# Mutating a minibinder against a Nudix hydrolase domain

The target is a Nudix hydrolase domain-containing protein from the Patescibacteria group.

Target sequence: MTKKHKIVCAIIINDRGKVLLIKRGRKPFVNYWALISGIGESKKGIKPQKGVIEEVNCDLQTESFKGKHLFSLPIKGDQKTKEVVVFVGRVSEKEIEVNPPYSIEYKWFTLDKLKSIKKLAFNHKEIIEKYINESCFSLRSSK

Starting binder: MSDYDLRLAGLSTAEIYRQQTEEDFEASIRYLRRQIAALGPDSGKYRRMLADTLADREAWRRAQ

Co-folded model of the target and the binder:
């Protein structure tokens, strides 16, 4: 039984509720904004939780990402990838630094600004929309 | 880190855009076409992204 690979993806938030995106310097989608994502060594049996920390370190040069699994989305039409495993968490903001060509820029976006990004890579708009919907529900429930 | 990767380091958005290659655009187009084929009638978002990407490639080609 051959398992498809998983993609890991990190939604990184700060105390003001903004989300960090990086600008991609490598194909595909060079010069697009994106969440931090990648294969996370899943082909080598590395668990997604560890894999996402390594992907954040690759793009932001910090091992400080602390997050939890939020949801997974299936990938349709990709013969080799089963799903995107999405984590939400935080980094030590003083430790982050882009790592060209993987990330050539980073920026913190408000949720409203995220909705208007035109050049957003892959399916990251879908991931962000799902996050926004779940965050809105969670905030409502906490009252 | 490859010479290509080092060439991109420290460049502005406009400089990175100009230094793209045909393969950079083709990699994005391949991703989008696979999604469109797999999702069929539900592929509207990816069809819009593909149209934008093709327009960007044409603009890039004219600027070479």
């Amino acid at each position: 039984m051959t398992k498809k690979h998983k993609i890991v993806c990190a939604i990184i938030i700060n105390d003001r509720g903004k989300v960090l995106l990086i600008k991609r310097g490598r194909k595909p989608f060079v010069n697009y904004w994106a969440l931090i994502s990648g294969i996370g060594e899943s082909k080598k049996g590395i668990k997604p939780q560890k894999g996402v920390i390594e992907e954040v370190n690759c793009d932001l040069q910090t091992e400080s990402f602390k997050g939890k699994h939020l949801f997974s989305l299936p990938i349709k039409g990709d013969q080799k990838t089963k799903e995107v495993v999405v984590f939400v968490g935080r980094v030590s903001e003083k430790e982050i630094e882009v790592n060209p060509p993987y990330s050539i820029e980073y920026k913190w976006f408000t949720l409203d600004k995220l909705k208007s990004i035109k050049k957003l890579a892959f399916n990251h708009k879908e991931i962000i929309e799902k996050y926004i919907n779940e965050s809105c529900f969670s905030l409502r429930s906490s009252k | 880190m490859s010479d290509y990767d080092l060439r991109l380091a420290g460049l502005s958005t406009a400089e990175i855009y100009r230094q793209q290659t045909e393969e950079d655009f083709e990699a994005s187009i391949r991703y989008l076409r696979r999604q469109i084929a797999a999702l069929g009638p539900d592929s509207g978002k990816y069809r819009r992204m593909l149209a934008d990407t093709l327009a960007d490639r044409e603009a890039w080609r004219r600027a070479q």

All structures and binding effects here come from computation, not measurement.

## Round 1: P41→A, T53→V and R62→A

These three mutations give a much better predicted binder than the starting design. Only position 53, on binder helix 3, meets the target: threonine hydrogen-bonds to target Y32, whereas valine just grazes it. Loop position 41 and helix 3 position 62 have no consistent contact before or after.

Losing a hydrogen bond does not explain the gain. The binder's own fold may benefit, but no single mutation can be credited. All three enter the baseline, the best design so far.

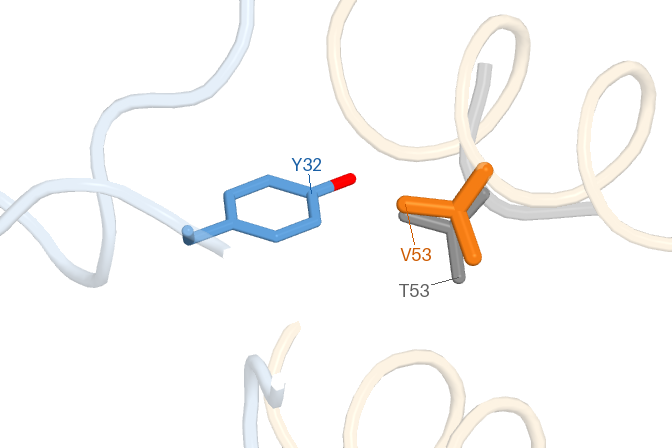
T53→V beside target Y32, with the old side chain gray, the new one orange and the target residue blue. Each close-up shows one of several predicted models, with close polar atoms joined by dashes; only those that persist from model to model count as bonds in the text.

## Round 2: Q20→M

With Q20→M, the binder is predicted to underperform the baseline badly. Q20, in the loop before helix 2, lightly brushes target V30 and N31, and the methionine variant cannot be placed reliably on the target. So light a contact hardly explains the loss, though the polar amide may help shape the loop. Q20 stays.

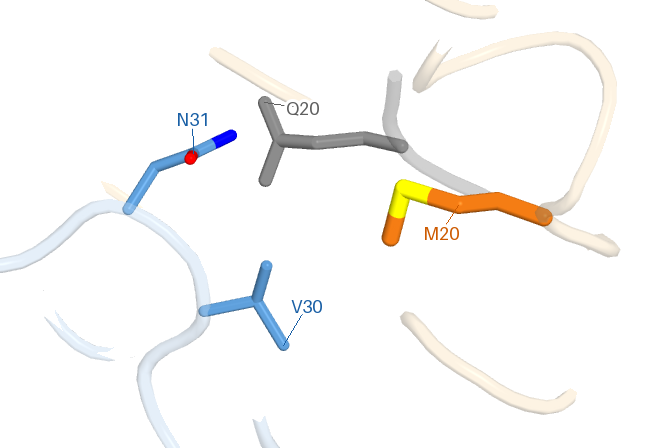
Q20→M near target V30 and N31, with the variant laid onto the earlier pose.

## Round 3: K45→E and E58→A

The variant carrying K45→E and E58→A is expected to bind more tightly than the baseline. Both sit on helix 3. K45 forms a salt bridge with target E129; glutamate instead lies against target K125 and pairs with its charge, and the pose shifts. Position 58 has no lasting contact either way.

Removing a positive charge near target K125 plausibly helps, although the two mutations are not separated. Both are carried forward.

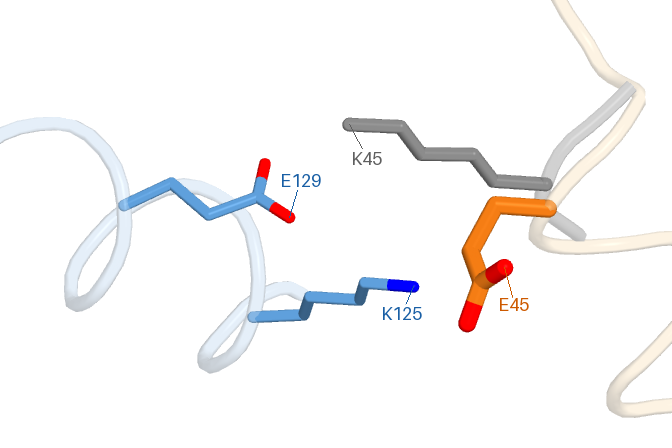
K45→E with target K125 and E129.

## Round 4: A38→Y

A38→Y appears inconsequential for predicted binding. On helix 2, alanine rests against target K76, while tyrosine meets G77. Elsewhere, binder L8 picks up target R26 and P101, and binder I16 loses target I104. These changes may cancel out, and the baseline keeps alanine.

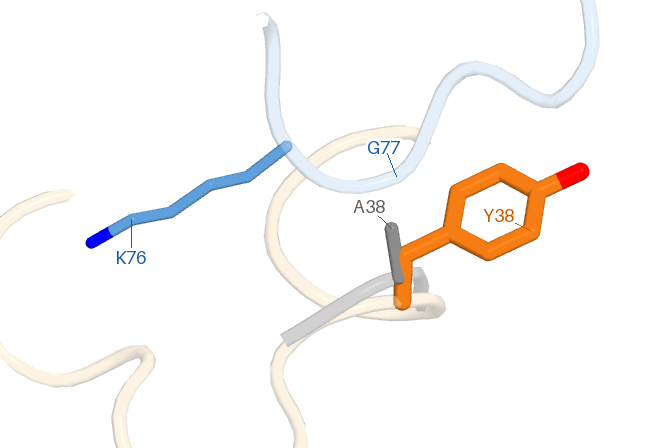
A38→Y with target K76 and G77.

## Round 5: L8→H

L8→H brings no real change in computed binding. The pose shifts, but neither leucine nor histidine holds a steady target contact from this loop position. The more polar ring apparently finds no partner, so it is not kept.

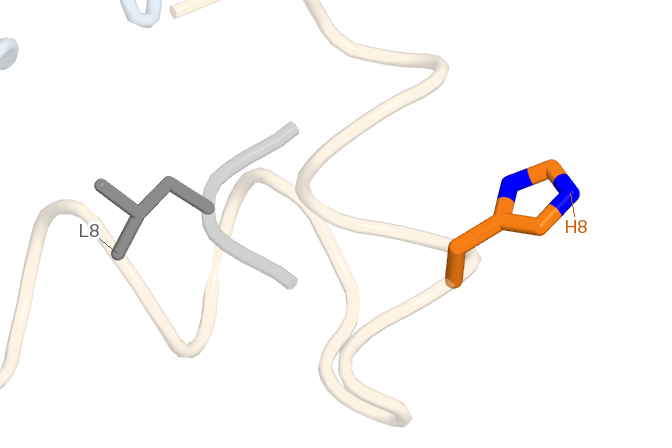
L8→H, with the old binder laid onto the new pose and no target residue close enough to draw.

## Round 6: Q20→S and S28→W

With Q20→S and S28→W, the modelled binder falls far short of the baseline. Beforehand, Q20 contacts target V30, and S28 on helix 2 sits against target F29 and hydrogen-bonds to its backbone. Afterward, no dependable binding arrangement emerges.

Tryptophan may be too bulky for such a close approach to the backbone, while serine at 20 may be too short to reach V30. Either could be responsible, and both are dropped.

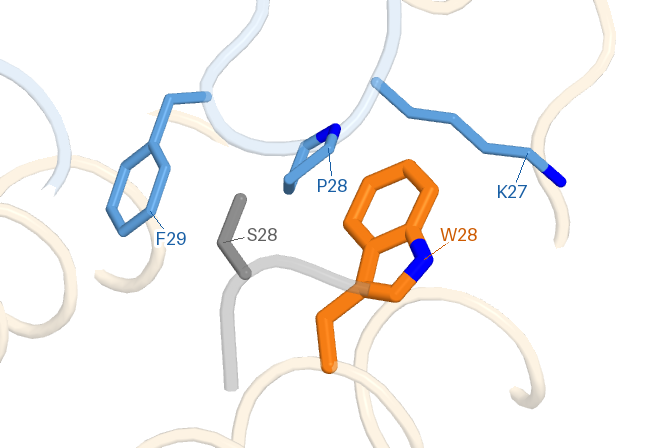
S28→W near target K27, P28 and F29, with the variant laid onto the earlier pose.

## Round 7: Y17→N and D24→V

This double variant is predicted to bind less tightly than the baseline. Y17 on helix 1 skims target N31, a contact asparagine does not maintain. On helix 2, D24 lies against target V30, whereas valine meets target P28 and F122 in a different pose.

New hydrophobic contacts need not be an improvement when the whole binder sits differently. The loss cannot be assigned to either mutation alone, and neither is kept.

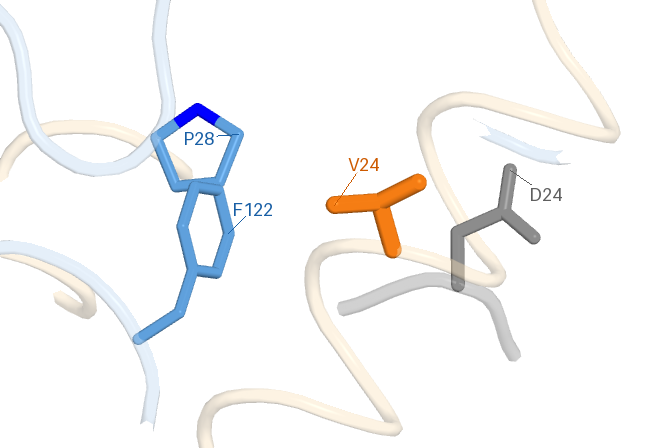
D24→V with target P28 and F122, the old binder laid onto the new pose.

## Round 8: T13→L

T13→L looks neutral for modelled binding. T13 on helix 1 hydrogen-bonds to target E105, and leucine loses that bond without finding another contact. The bond seems to be worth little, perhaps because water can satisfy the same groups. T13 remains.

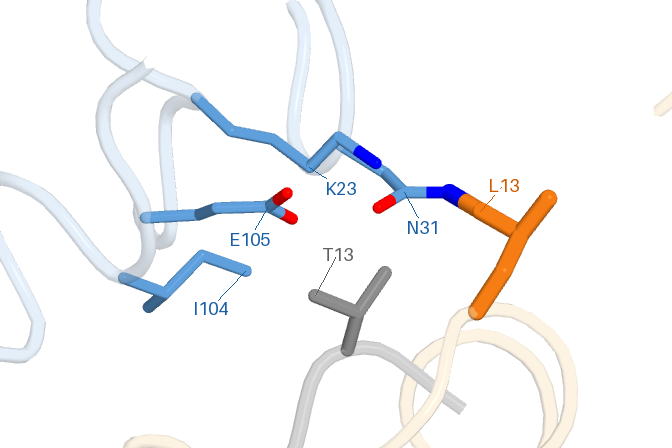
T13→L with target K23, N31, I104 and E105.

## Round 9: L32→K

L32→K makes a much worse predicted binder. L32 on helix 2 presses against target F29, and with lysine there the complex has no trustworthy pose. The likely problem is putting a charge where a nonpolar side chain covers an aromatic ring. Leucine stays.

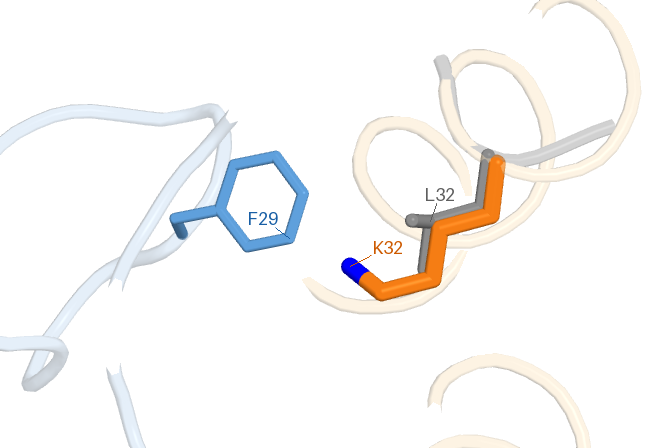
L32→K beside target F29, with the variant laid onto the earlier pose.

## Round 10: S28→D

With S28→D, the binder is computed to perform like the baseline. Aspartate preserves both the contact with target F29 and the hydrogen bond to its backbone, suggesting that another small polar residue can do serine's job.

The pose shifts: binder A38 gains target G77, while binder Q20, E23 and E45 lose their packing against target V30, K27 and K125, respectively. The mutation is not adopted.

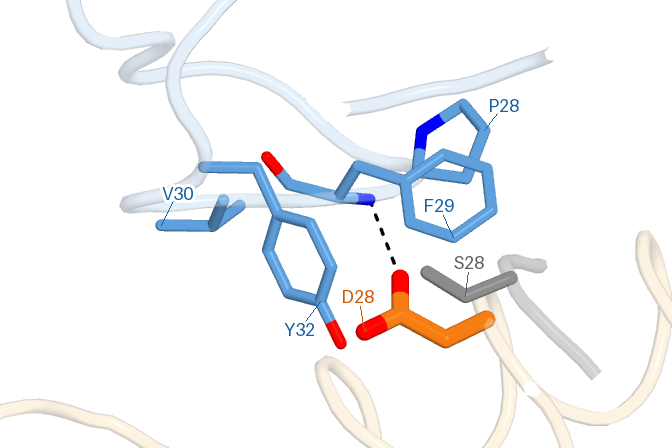
S28→D with target P28, F29, V30 and Y32.

## Round 11: Y4→F, L32→F and E45→M

This triple variant is expected to bind far more weakly than the baseline, and its placement is uncertain. In the baseline, loop residue Y4 has no regular target contact, L32 meets target F29, and E45 forms a salt bridge with target K125.

Phenylalanine at 32 may crowd F29, and methionine at 45 cannot pair with a charge. A need for leucine's shape would also fit round 9, but is not isolated here. All three are discarded.

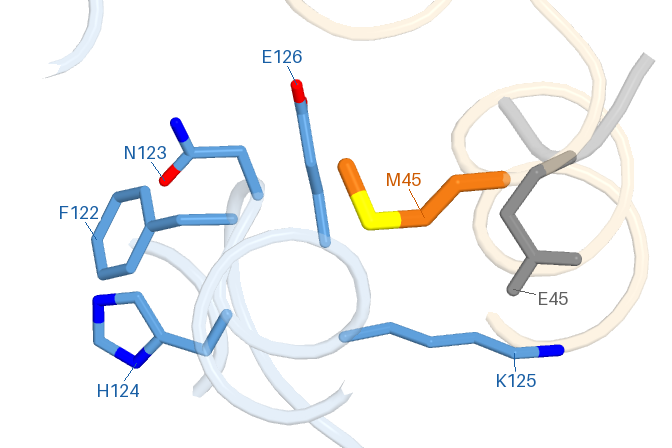
E45→M near target F122, N123, H124, K125 and E126, with the variant laid onto the earlier pose.

## Round 12: D5→E

D5→E appears to leave predicted binding unchanged. Although this loop residue touches target P101 in the starting design, it has no persistent contact in the current baseline. Glutamate extends the same charge by one carbon and finds none either. D5 stays.

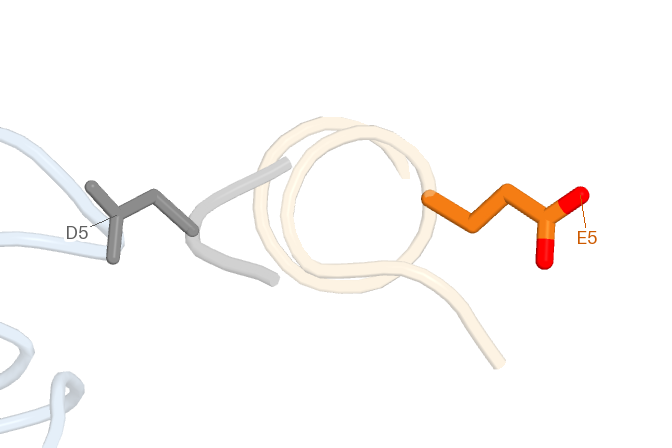
D5→E, with the old binder laid onto the new pose and no target residue near enough to draw.

## Round 13: Q35→T and E45→Q

Q35→T with E45→Q yields essentially the same computed binding. Position 35 on helix 2 trades a glancing contact with target K76 for one with target Q79. Q45 still lies against target K125 but loses the salt bridge, while binder Y46 gains a hydrogen bond to target E126.

The salt bridge therefore seems replaceable: the new bond may compensate, or avoiding lysine at 45 may be what counts. The baseline is unchanged.

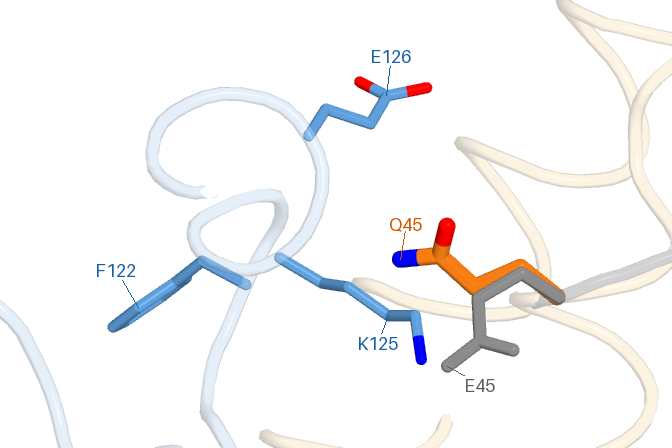
E45→Q with target F122, K125 and E126.

## Round 14: L8→F

With L8→F, the binder is predicted to outperform the baseline. Where leucine has no stable contact, phenylalanine settles against target G25, V30 and I104. Nearby, binder A9 gains target P100, binder T13 makes a backbone hydrogen bond to target N31, and binder I16 also meets N31.

The large nonpolar ring probably anchors the loop on a patch that neither leucine nor the more polar histidine holds. F8 joins the baseline.

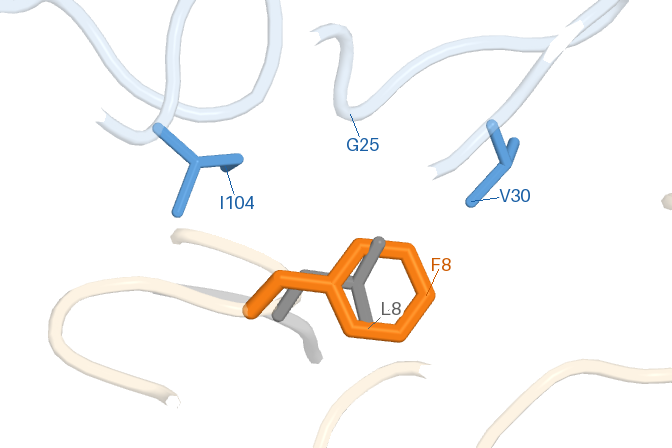
L8→F with target G25, V30 and I104, the old binder laid onto the new pose.

## Round 15: Y31→W

The Y31→W variant is modelled to bind about as tightly as the baseline. From helix 2, both side chains contact target F29 and F122. Either aromatic seems to suit these rings, and the larger one reaches no new partner. Y31 is retained.

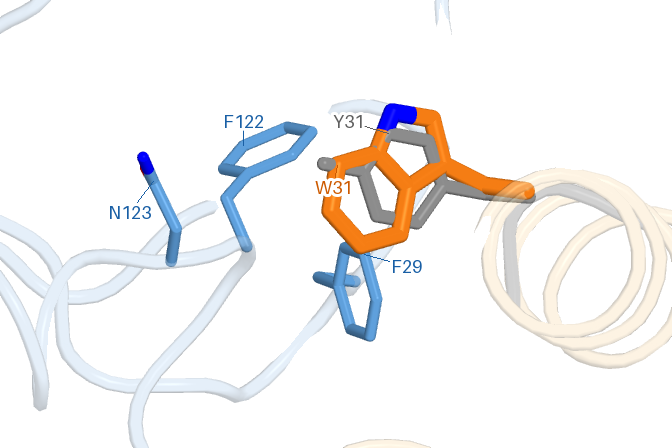
Y31→W with target F29, F122 and N123.

## Round 16: D3→W, Q20→Y and Y31→I

Together, these mutations appear severely detrimental to predicted binding, leaving no credible pose. In the baseline, loop residue D3 makes no steady contact, Q20 meets target V30, and Y31 lies against target F29 and F122.

Isoleucine gives up a broad aromatic face, but Q20 is also replaced, which is damaging by itself in round 2. The causes cannot be separated, and none of the three is kept.

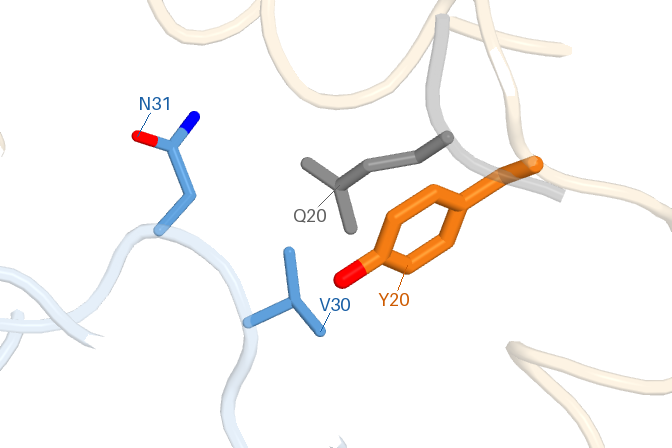
Q20→Y near target V30 and N31, with the variant laid onto the earlier pose.

## The final design

The best design comes from round 14 and is predicted to bind far better than the start. It carries L8→F, P41→A, K45→E, T53→V, E58→A and R62→A.

Final binder: MSDYDLRFAGLSTAEIYRQQTEEDFEASIRYLRRQIAALGADSGEYRRMLADVLADRAAWRAAQ

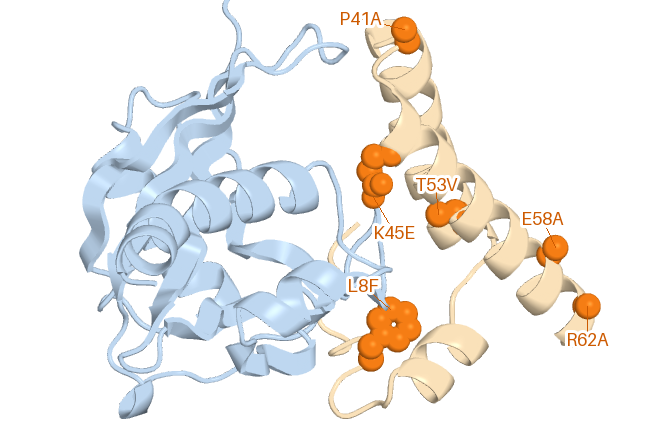
The final complex, with the target pale blue, the binder pale orange and side chains that differ from the start as orange spheres.

## What this target wants

The predictions favor a hydrophobic cradle around target F29, formed by binder Y31, L32 and M49. That means leucine at 32, tyrosine or tryptophan at 31, and a small polar residue at 28, serine or aspartate, to bond to the F29 backbone. They also favor phenylalanine at 8, against target G25, V30 and I104, and glutamine at 20, beside V30.

Around this core, binder E23, E45 and D56 pair with target K27, K125 and K119. Only 45 is varied among these, and glutamine is tolerated there alongside Q35→T. Binder A41, V53 and A62 are favored as a group, as are E45 and A58.

The clearest things to avoid are lysine at 32 and methionine at 20, and every other variant altering either position is also predicted to fare far worse. Tryptophan at 28, valine at 24 and isoleucine at 31 are suspect too, though each appears only alongside other mutations.